Q: How does a small helical binder grip a loop that presents backbone groups, greasy side chains and nearby charges all at once? The target is acylphosphatase, and the design is a 71-residue minibinder.

Target: MSVRRYTFTVHGYVQGVFFRKYTQNSANALSISGFVRNLPNGNVGGEAEGSPDKLEEFRQKLEQGSDMSTVQKVEWDEIEARKEDEGQGYMKAMSSERFSIARSHR

Starting binder: SRRAWDRAVRRMKETSDVADNEFEGDEKIGKQAEKIYKRAVKVMRANDPAGAEELRRIRRELEKVLRDNPQ

Predicted structure:
């Protein structure tokens, strides 16, 4: 089992509808580490790291969106995993790193 | 009336936007605000003008959370 990391951008009506909280709850349920934040253009973006199967479930949660959100598009692009280079980084970080809501752009 | 309903929905969304942003870094209060918001979503999805009073009541509940938890 390898750890993968993705950057994501969620387009649509996704700010002011608790989308970031929904995203954090989804990530925690799937043992996904990373972050999410509001973007200045009205979209939501972040990074997600975890097992391939759980990341696909997480992607499906982003496509679904929070209750009053309208998700038009989810950009989902693999990037270099921060922990995979050490071979056991995912396992080491699981106990100490969580999915966070990052500060909104100012 | 339809106008009262539309106004109630708009104000609920405005209050929800404020709470979503104000509590973005607070897990406990953010969860509390989200619970209130989800109740409002159920009322808004019914899209029934008779629900305007209920929606206003939920909005005031969220406003109280904002007042009680200044950031």
């Amino acid at each position: 089992m390898s750890v993968r990391r993705y950057t994501f951008t969620v387009h649509g009506y996704v700010q002011g509808v608790f989308f970031r909280k929904y995203t954090q709850n989804s990530a925690n349920a799937l043992s996904i580490s990373g972050f999410v934040r509001n973007l200045p253009n009205g979209n939501v973006g972040g990074e997600a790291e975890g097992s391939p199967d759980k990341l696909e479930e997480f992607r499906q949660k982003l496509e679904q969106g929070s209750d009053m959100s309208t998700v038009q598009k989810v950009e989902w692009d693999e990037i270099e995993a921060r922990k995979e280079d050490e071979g056991q980084g995912y396992m080491k970080a699981m106990s100490s790193e969580r999915f966070s809501i990052a500060r909104s752009h100012r | 009336s339809r106008r009262a309903w539309d106004r109630a929905v708009r104000r609920m969304k405005e209050t929800s936007d404020v709470a979503d942003n104000e509590f973005e870094g607070d897990e406990k209060i953010g969860k509390q605000a989200e619970k209130i918001y989800k109740r409002a979503v159920k009322v808004m999805r019914a899209n029934d003008p008779a629900g305007a009073e209920e929606l206003r009541r939920i909005r005031r509940e969220l406003e109280k959370v904002l007042r009680d938890n200044p950031q």

A: It has to pair the polar groups it buries and cover the nonpolar ones. Initially, its first helix lies against the target's Gly16 to Phe18 loop and Arg20, while its second reaches Phe18 and Met68. All structures and outcomes here are computed predictions about the interface, not measurements. Each candidate is compared with its parent, the best design so far.

Q: What happens with binder mutations Glu24 to Lys and Tyr37 to Gln?

A: The candidate ranks far lower. Glu24 forms a salt bridge with target Arg20, and Tyr37 covers target Val17, Phe18 and Met68. With both replaced, no reliable pose emerges, and either mutation could be responsible.

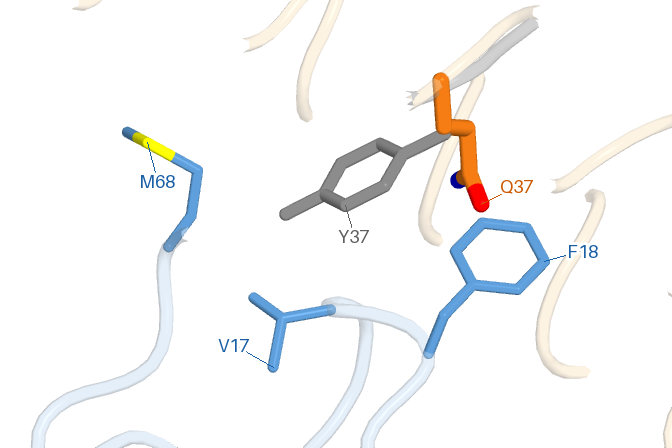
Tyr37 to Gln, overlaid on the parent's pose, with the old side chain gray, the new orange, and target Val17, Phe18 and Met68 blue. Dashes in these pictures mark polar contacts in a single prediction; some don't hold up in repeat predictions, and the text doesn't count them.

Q: And Asp20 to Asn, in the first helix?

A: It is a poorer predicted binder. Asp20 hydrogen-bonds to the target backbone at Gly16, Val17 and Phe18 and pairs with Arg20. Asn has a similar shape but leaves the pose uncertain, suggesting that the negative charge matters.

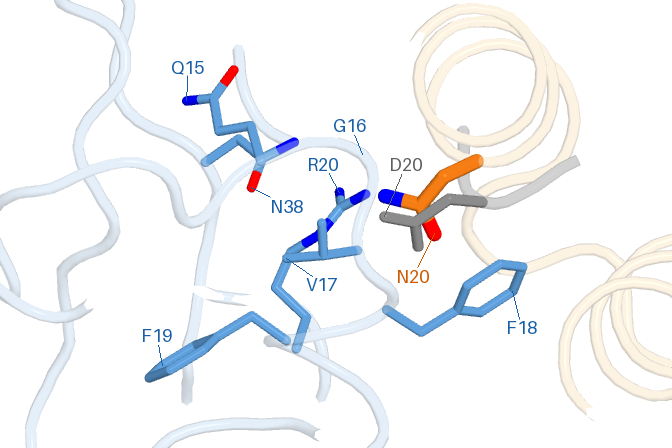
Asp20 to Asn beside target Gln15 through Arg20.

Q: What about Tyr37 to Arg alone?

A: That ranks far lower, with no dependable pose. A charged group probably suits the greasy patch around target Phe18 much less than an aromatic ring does.

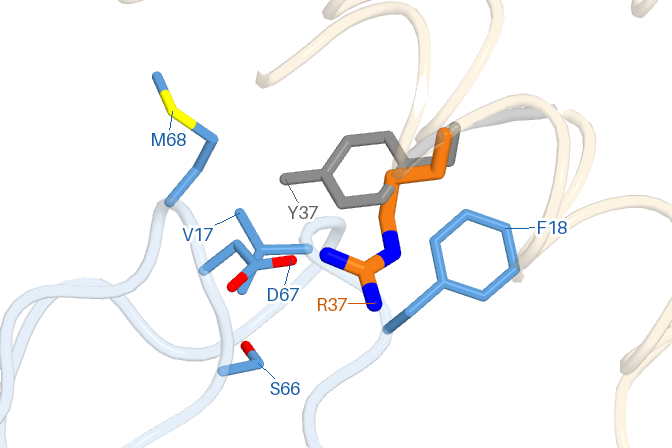
Tyr37 to Arg, overlaid on the parent's pose, near target Val17, Phe18 and Met68.

Q: How does Asp17 to Ile fare?

A: It is a far better predicted binder and becomes the parent. Both side chains rest against target Gly16, and binder Tyr37 loses contact with target Met68, so the contacts don't explain the gain. Aspartate's short, charged side chain may sit poorly in this part of the first helix.

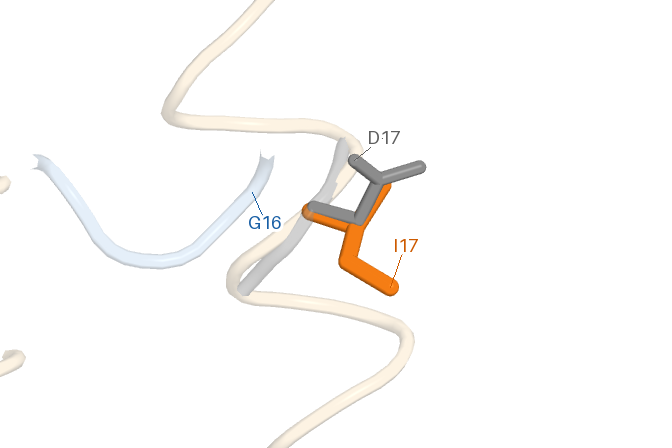
Asp17 to Ile against target Gly16.

Q: And Tyr37 to Ile?

A: This ranks far higher and is carried forward. Ile37 touches target Phe18 and Met68, where Tyr touches Val17 and Phe18. The first helix gains contacts with target Tyr13, Gln15 and Gly16, though binder Asp20 and Glu34 give up some interactions. A smaller nonpolar side chain may let the helices settle more snugly.

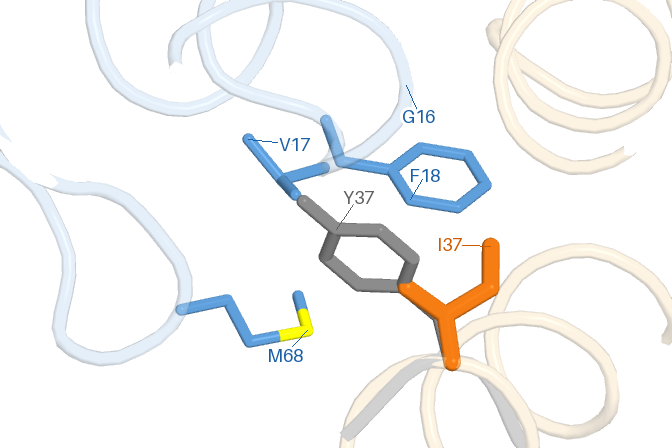
Tyr37 to Ile, with the old binder overlaid on the new pose, near target Val17, Phe18 and Met68.

Q: What does Lys13 to Ile do?

A: The rank is essentially unchanged, so Lys stays. Either residue lies against target Tyr13, which suggests that this contact relies on carbon atoms more than charge.

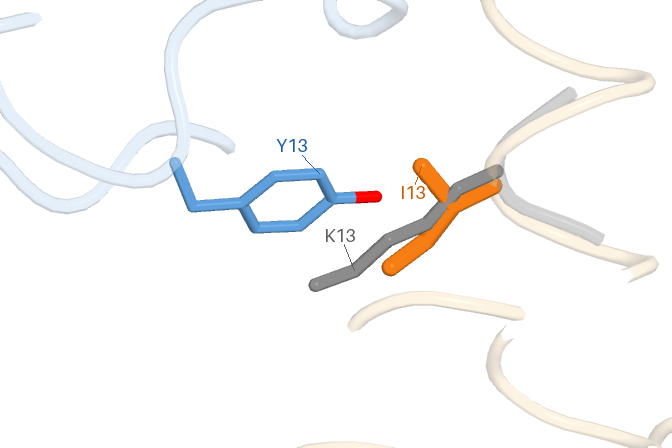
Lys13 to Ile beside target Tyr13.

Q: And Phe23 to Tyr?

A: It ranks level with the parent and is not kept. Both rings only graze target Phe18, and the added hydroxyl finds no target partner.

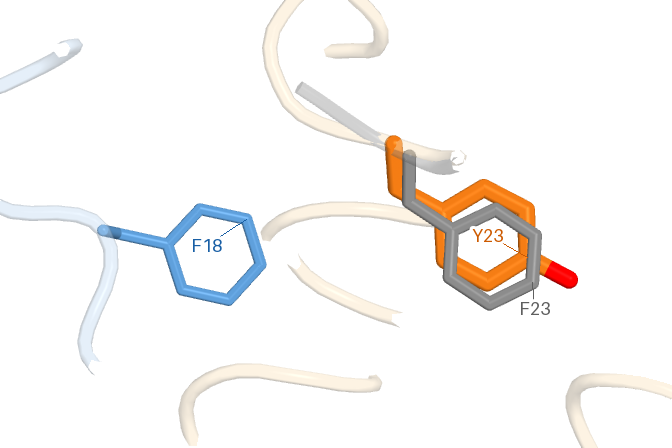
Phe23 to Tyr near target Phe18.

Q: What about Ser16 to Leu?

A: The result is a far poorer predicted binder. Ser16 sits directly against target Gly16, and the Leu candidate cannot be placed reliably. There is probably too little room between helix and loop.

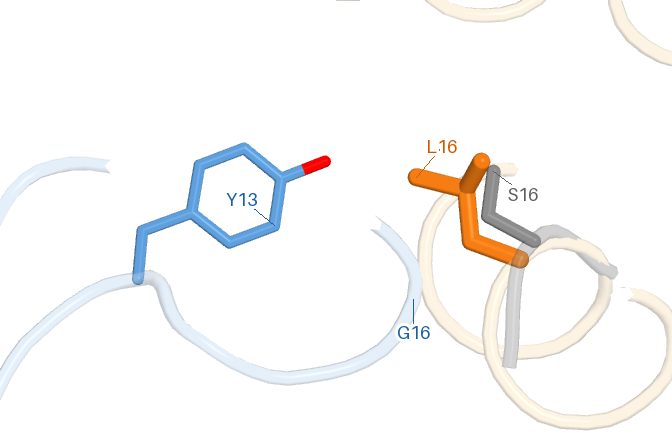
Ser16 to Leu, overlaid on the parent's pose, near target Tyr13 and Gly16.

Q: How about Val18 to Ile together with Glu34 to Gln?

A: The pair ranks higher, and both mutations enter the parent. Binder position 18 has no steady target contact either way. Gln34 still lies against target Phe18 and Met68 but lacks glutamate's salt bridge to Lys21. A neutral amide may suit that greasy surface, though neither mutation can be credited separately.

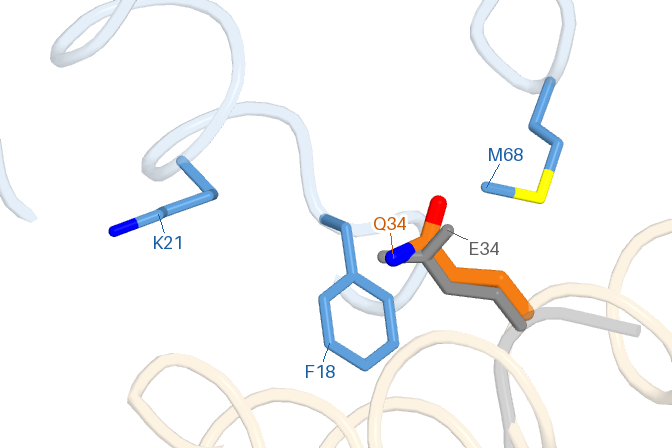
Glu34 to Gln among target Phe18, Lys21 and Met68.

Q: And Arg45 to Lys, in the second helix?

A: It is a comparable predicted binder, and Arg stays. Arg45 hydrogen-bonds to target Thr70 and the backbone of Asp67 and Ser69, whereas Lys only brushes that region. The contacts don't explain why this costs so little.

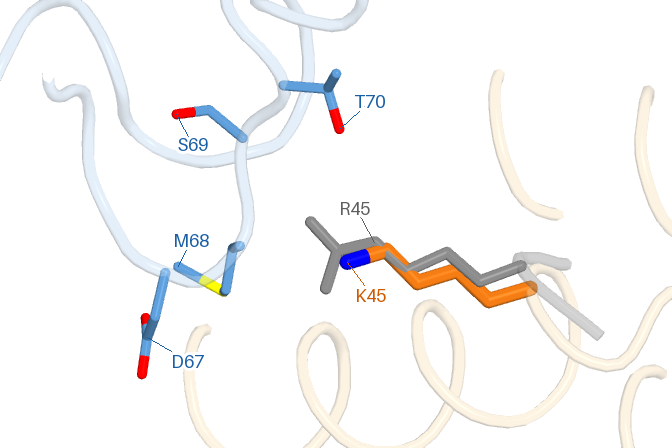
Arg45 to Lys beside target Asp67 through Thr70.

Q: What comes of Met44 to Arg?

A: The rank hardly moves, so the parent stands. Arg keeps the contact with target Tyr13, plausibly through its long carbon stem, and binder Val41 settles against target Met68.

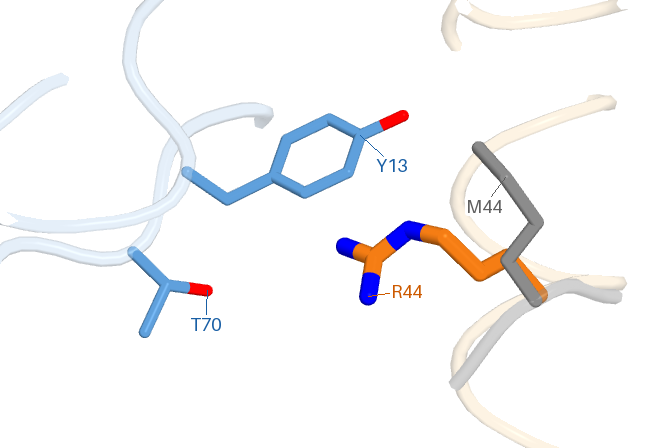
Met44 to Arg near target Tyr13 and Thr70.

Q: And Glu24 to Arg, in the binder's loop?

A: It ranks about the same and is not adopted. The salt bridge with target Arg20 gives way to neighbouring positive charges, while contact with target Ile101 persists. That bridge apparently contributes little in this parent.

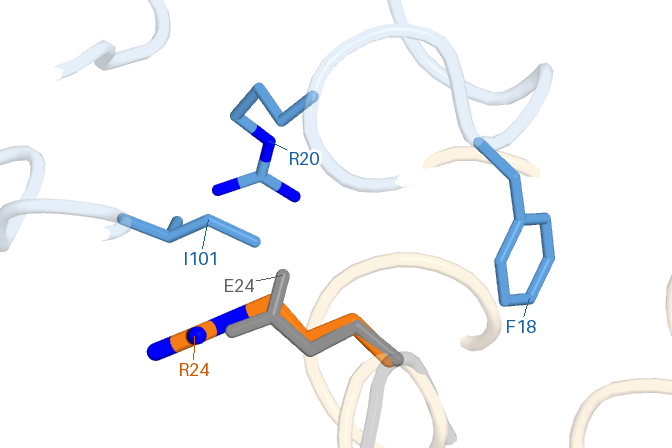
Glu24 to Arg near target Phe18, Arg20 and Ile101.

Q: What happens with Asp20 to Phe?

A: This candidate ranks far lower, and its pose is unresolved. A phenyl ring can neither hydrogen-bond to the target loop as aspartate does nor form a salt bridge with Arg20.

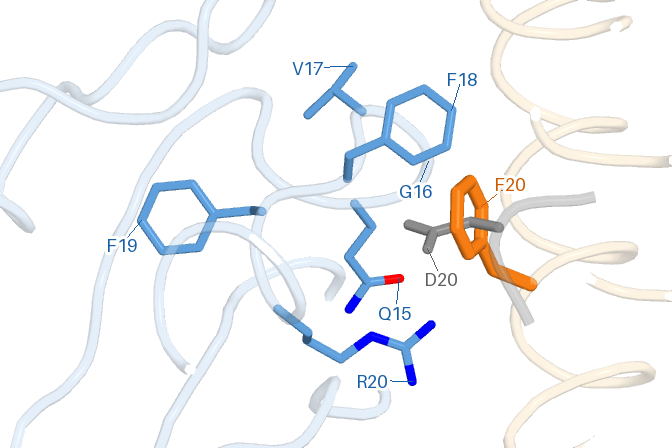
Asp20 to Phe beside target Gln15 through Arg20.

Q: And Lys13 to Phe?

A: It makes a far poorer predicted binder. The side chain leaves target Tyr13 for Gln15, and binder Arg45 shifts a backbone hydrogen bond from target Asp67 to Met68. Since Ile is tolerated here, the ring's bulk is a likelier cause than the lost charge.

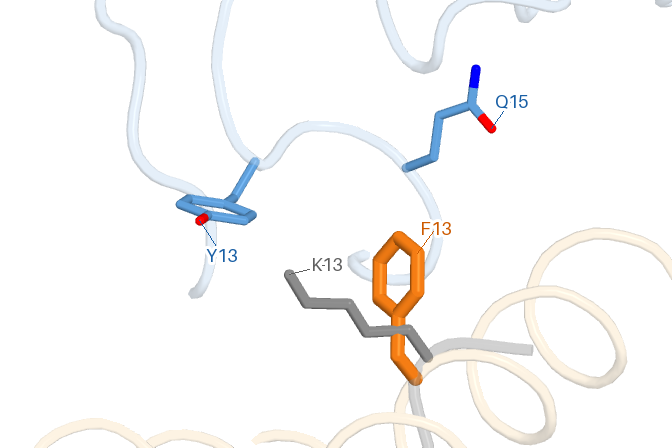
Lys13 to Phe with target Tyr13 and Gln15.

Q: What about Ile17 to Lys with Asp20 to Glu?

A: Together they rank alongside the parent, which is retained. Lys17 keeps the contacts with target Gln15 and Gly16. Glu20 still pairs with target Arg20 and hydrogen-bonds to the backbone, now at Gly16, Phe18 and Phe19, while binder Asn21 and Glu24 reach target Arg103. Keeping a carboxylate seems to preserve the arrangement, although the mutations could offset each other.

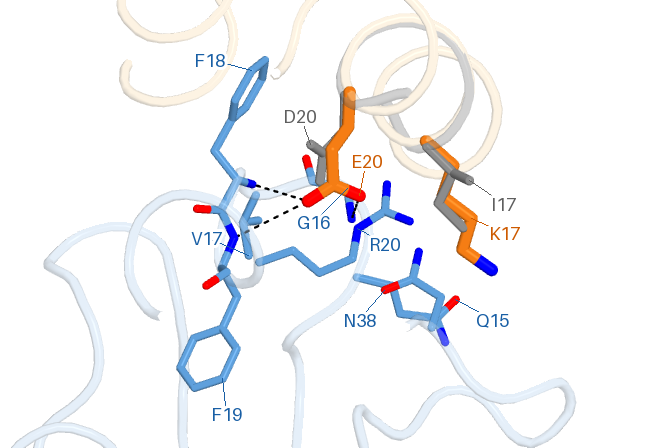
Asp20 to Glu and Ile17 to Lys beside target Gln15 through Arg20.

Q: And Ile17 to Trp with Val41 to Thr?

A: That combination ranks far lower. Trp17 hydrogen-bonds to target Gln15 and reaches Arg106 but leaves Gly16. Binder Gln34 loses target Met68, which Thr41 now touches, and binder Met44 loses target Tyr13. The large ring may displace the helices, but Thr41 could also be responsible.

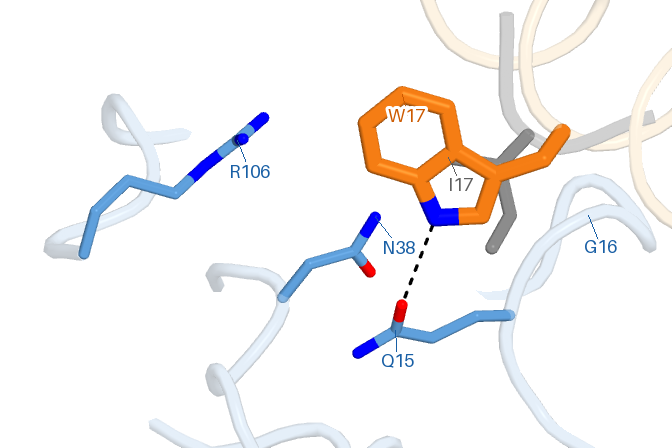
Ile17 to Trp near target Gln15, Gly16 and Arg106.

Q: How does Asp20 to Tyr fare?

A: It is a far poorer predicted binder, without a trustworthy pose. A hydroxyl on a bulky ring appears unable to replace the carboxylate against the target backbone.

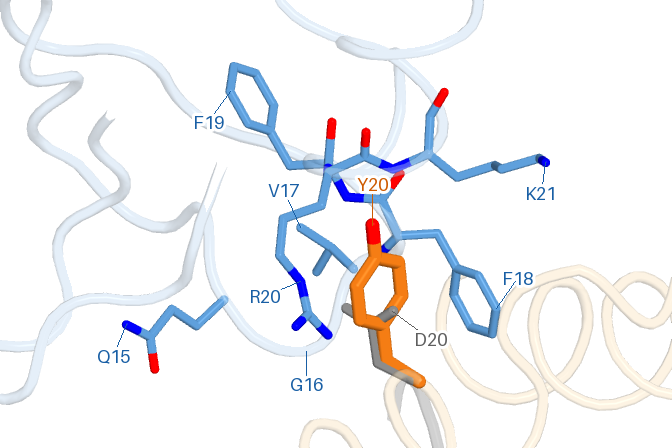
Asp20 to Tyr, overlaid on the parent's pose, near target Gln15 through Lys21.

Q: And Asp20 to Gly?

A: Glycine ranks far lower too. It only skims target Phe18 and Arg20, with the hydrogen bonds and salt bridge gone. Crowding alone therefore seems unable to explain the losses at this position.

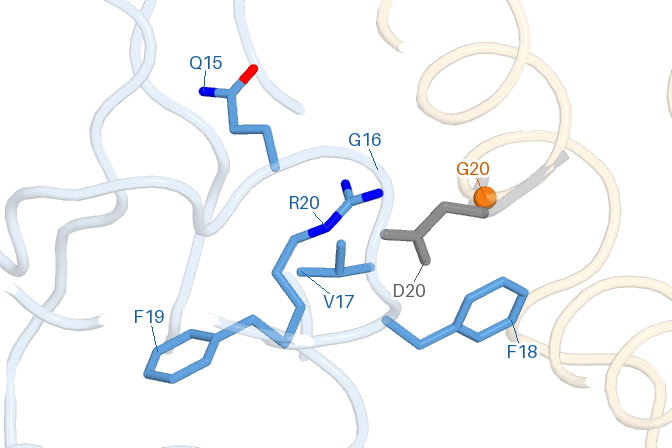
Asp20 to Gly beside target Gln15 through Arg20.

Q: What does Ile17 to Glu do?

A: It leaves the rank about even, and Ile stays. Glu keeps target Gly16 but loses Gln15, while binder Ile37 gains target Val17. Negative charge is thus tolerated here, so aspartate's drawback may be its short reach or weak helix preference.

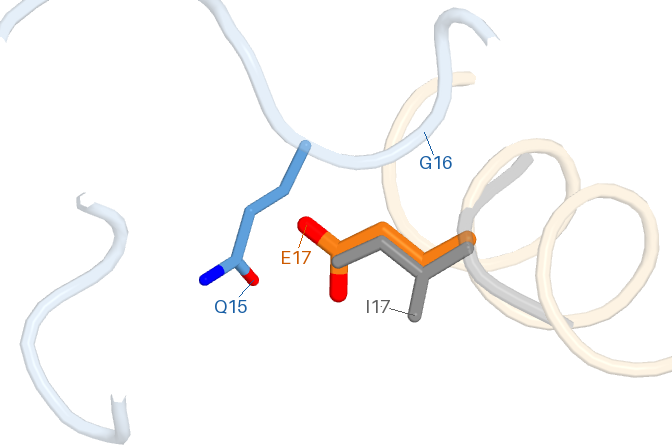
Ile17 to Glu near target Gln15 and Gly16.

Q: Which design is best overall?

A: The one carrying Asp17 to Ile, Val18 to Ile, Glu34 to Gln and Tyr37 to Ile. It ranks far higher than the start, and its interface is confidently predicted.

Its sequence: SRRAWDRAVRRMKETSIIADNEFEGDEKIGKQAQKIIKRAVKVMRANDPAGAEELRRIRRELEKVLRDNPQ

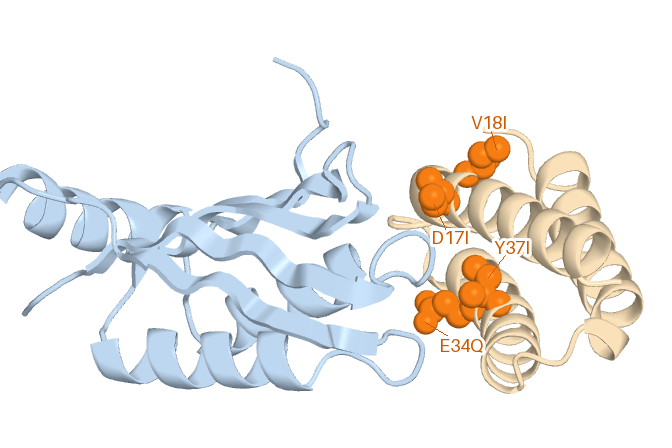
The final complex, with the target pale blue, the binder pale orange and the mutated side chains as orange spheres.

Q: So what does this target want from a binder?

A: The predictions favor a carboxylate at binder position 20, facing the target's loop backbone and Arg20. Asp serves, and Glu may too, while amide, aromatic and glycine replacements all rank lower. At binder position 37 they favor a compact nonpolar side chain such as Ile against target Phe18 and Met68, and disfavor Arg.

Along the binder's first helix, they favor a small residue at 16, Lys or Ile rather than Phe at 13, and Ile or Glu over Asp at 17, where Trp is suspect. Ile18 and Gln34 are favored as a pair, while positions 23, 24, 44 and 45 tolerate the replacements tried without a clear gain.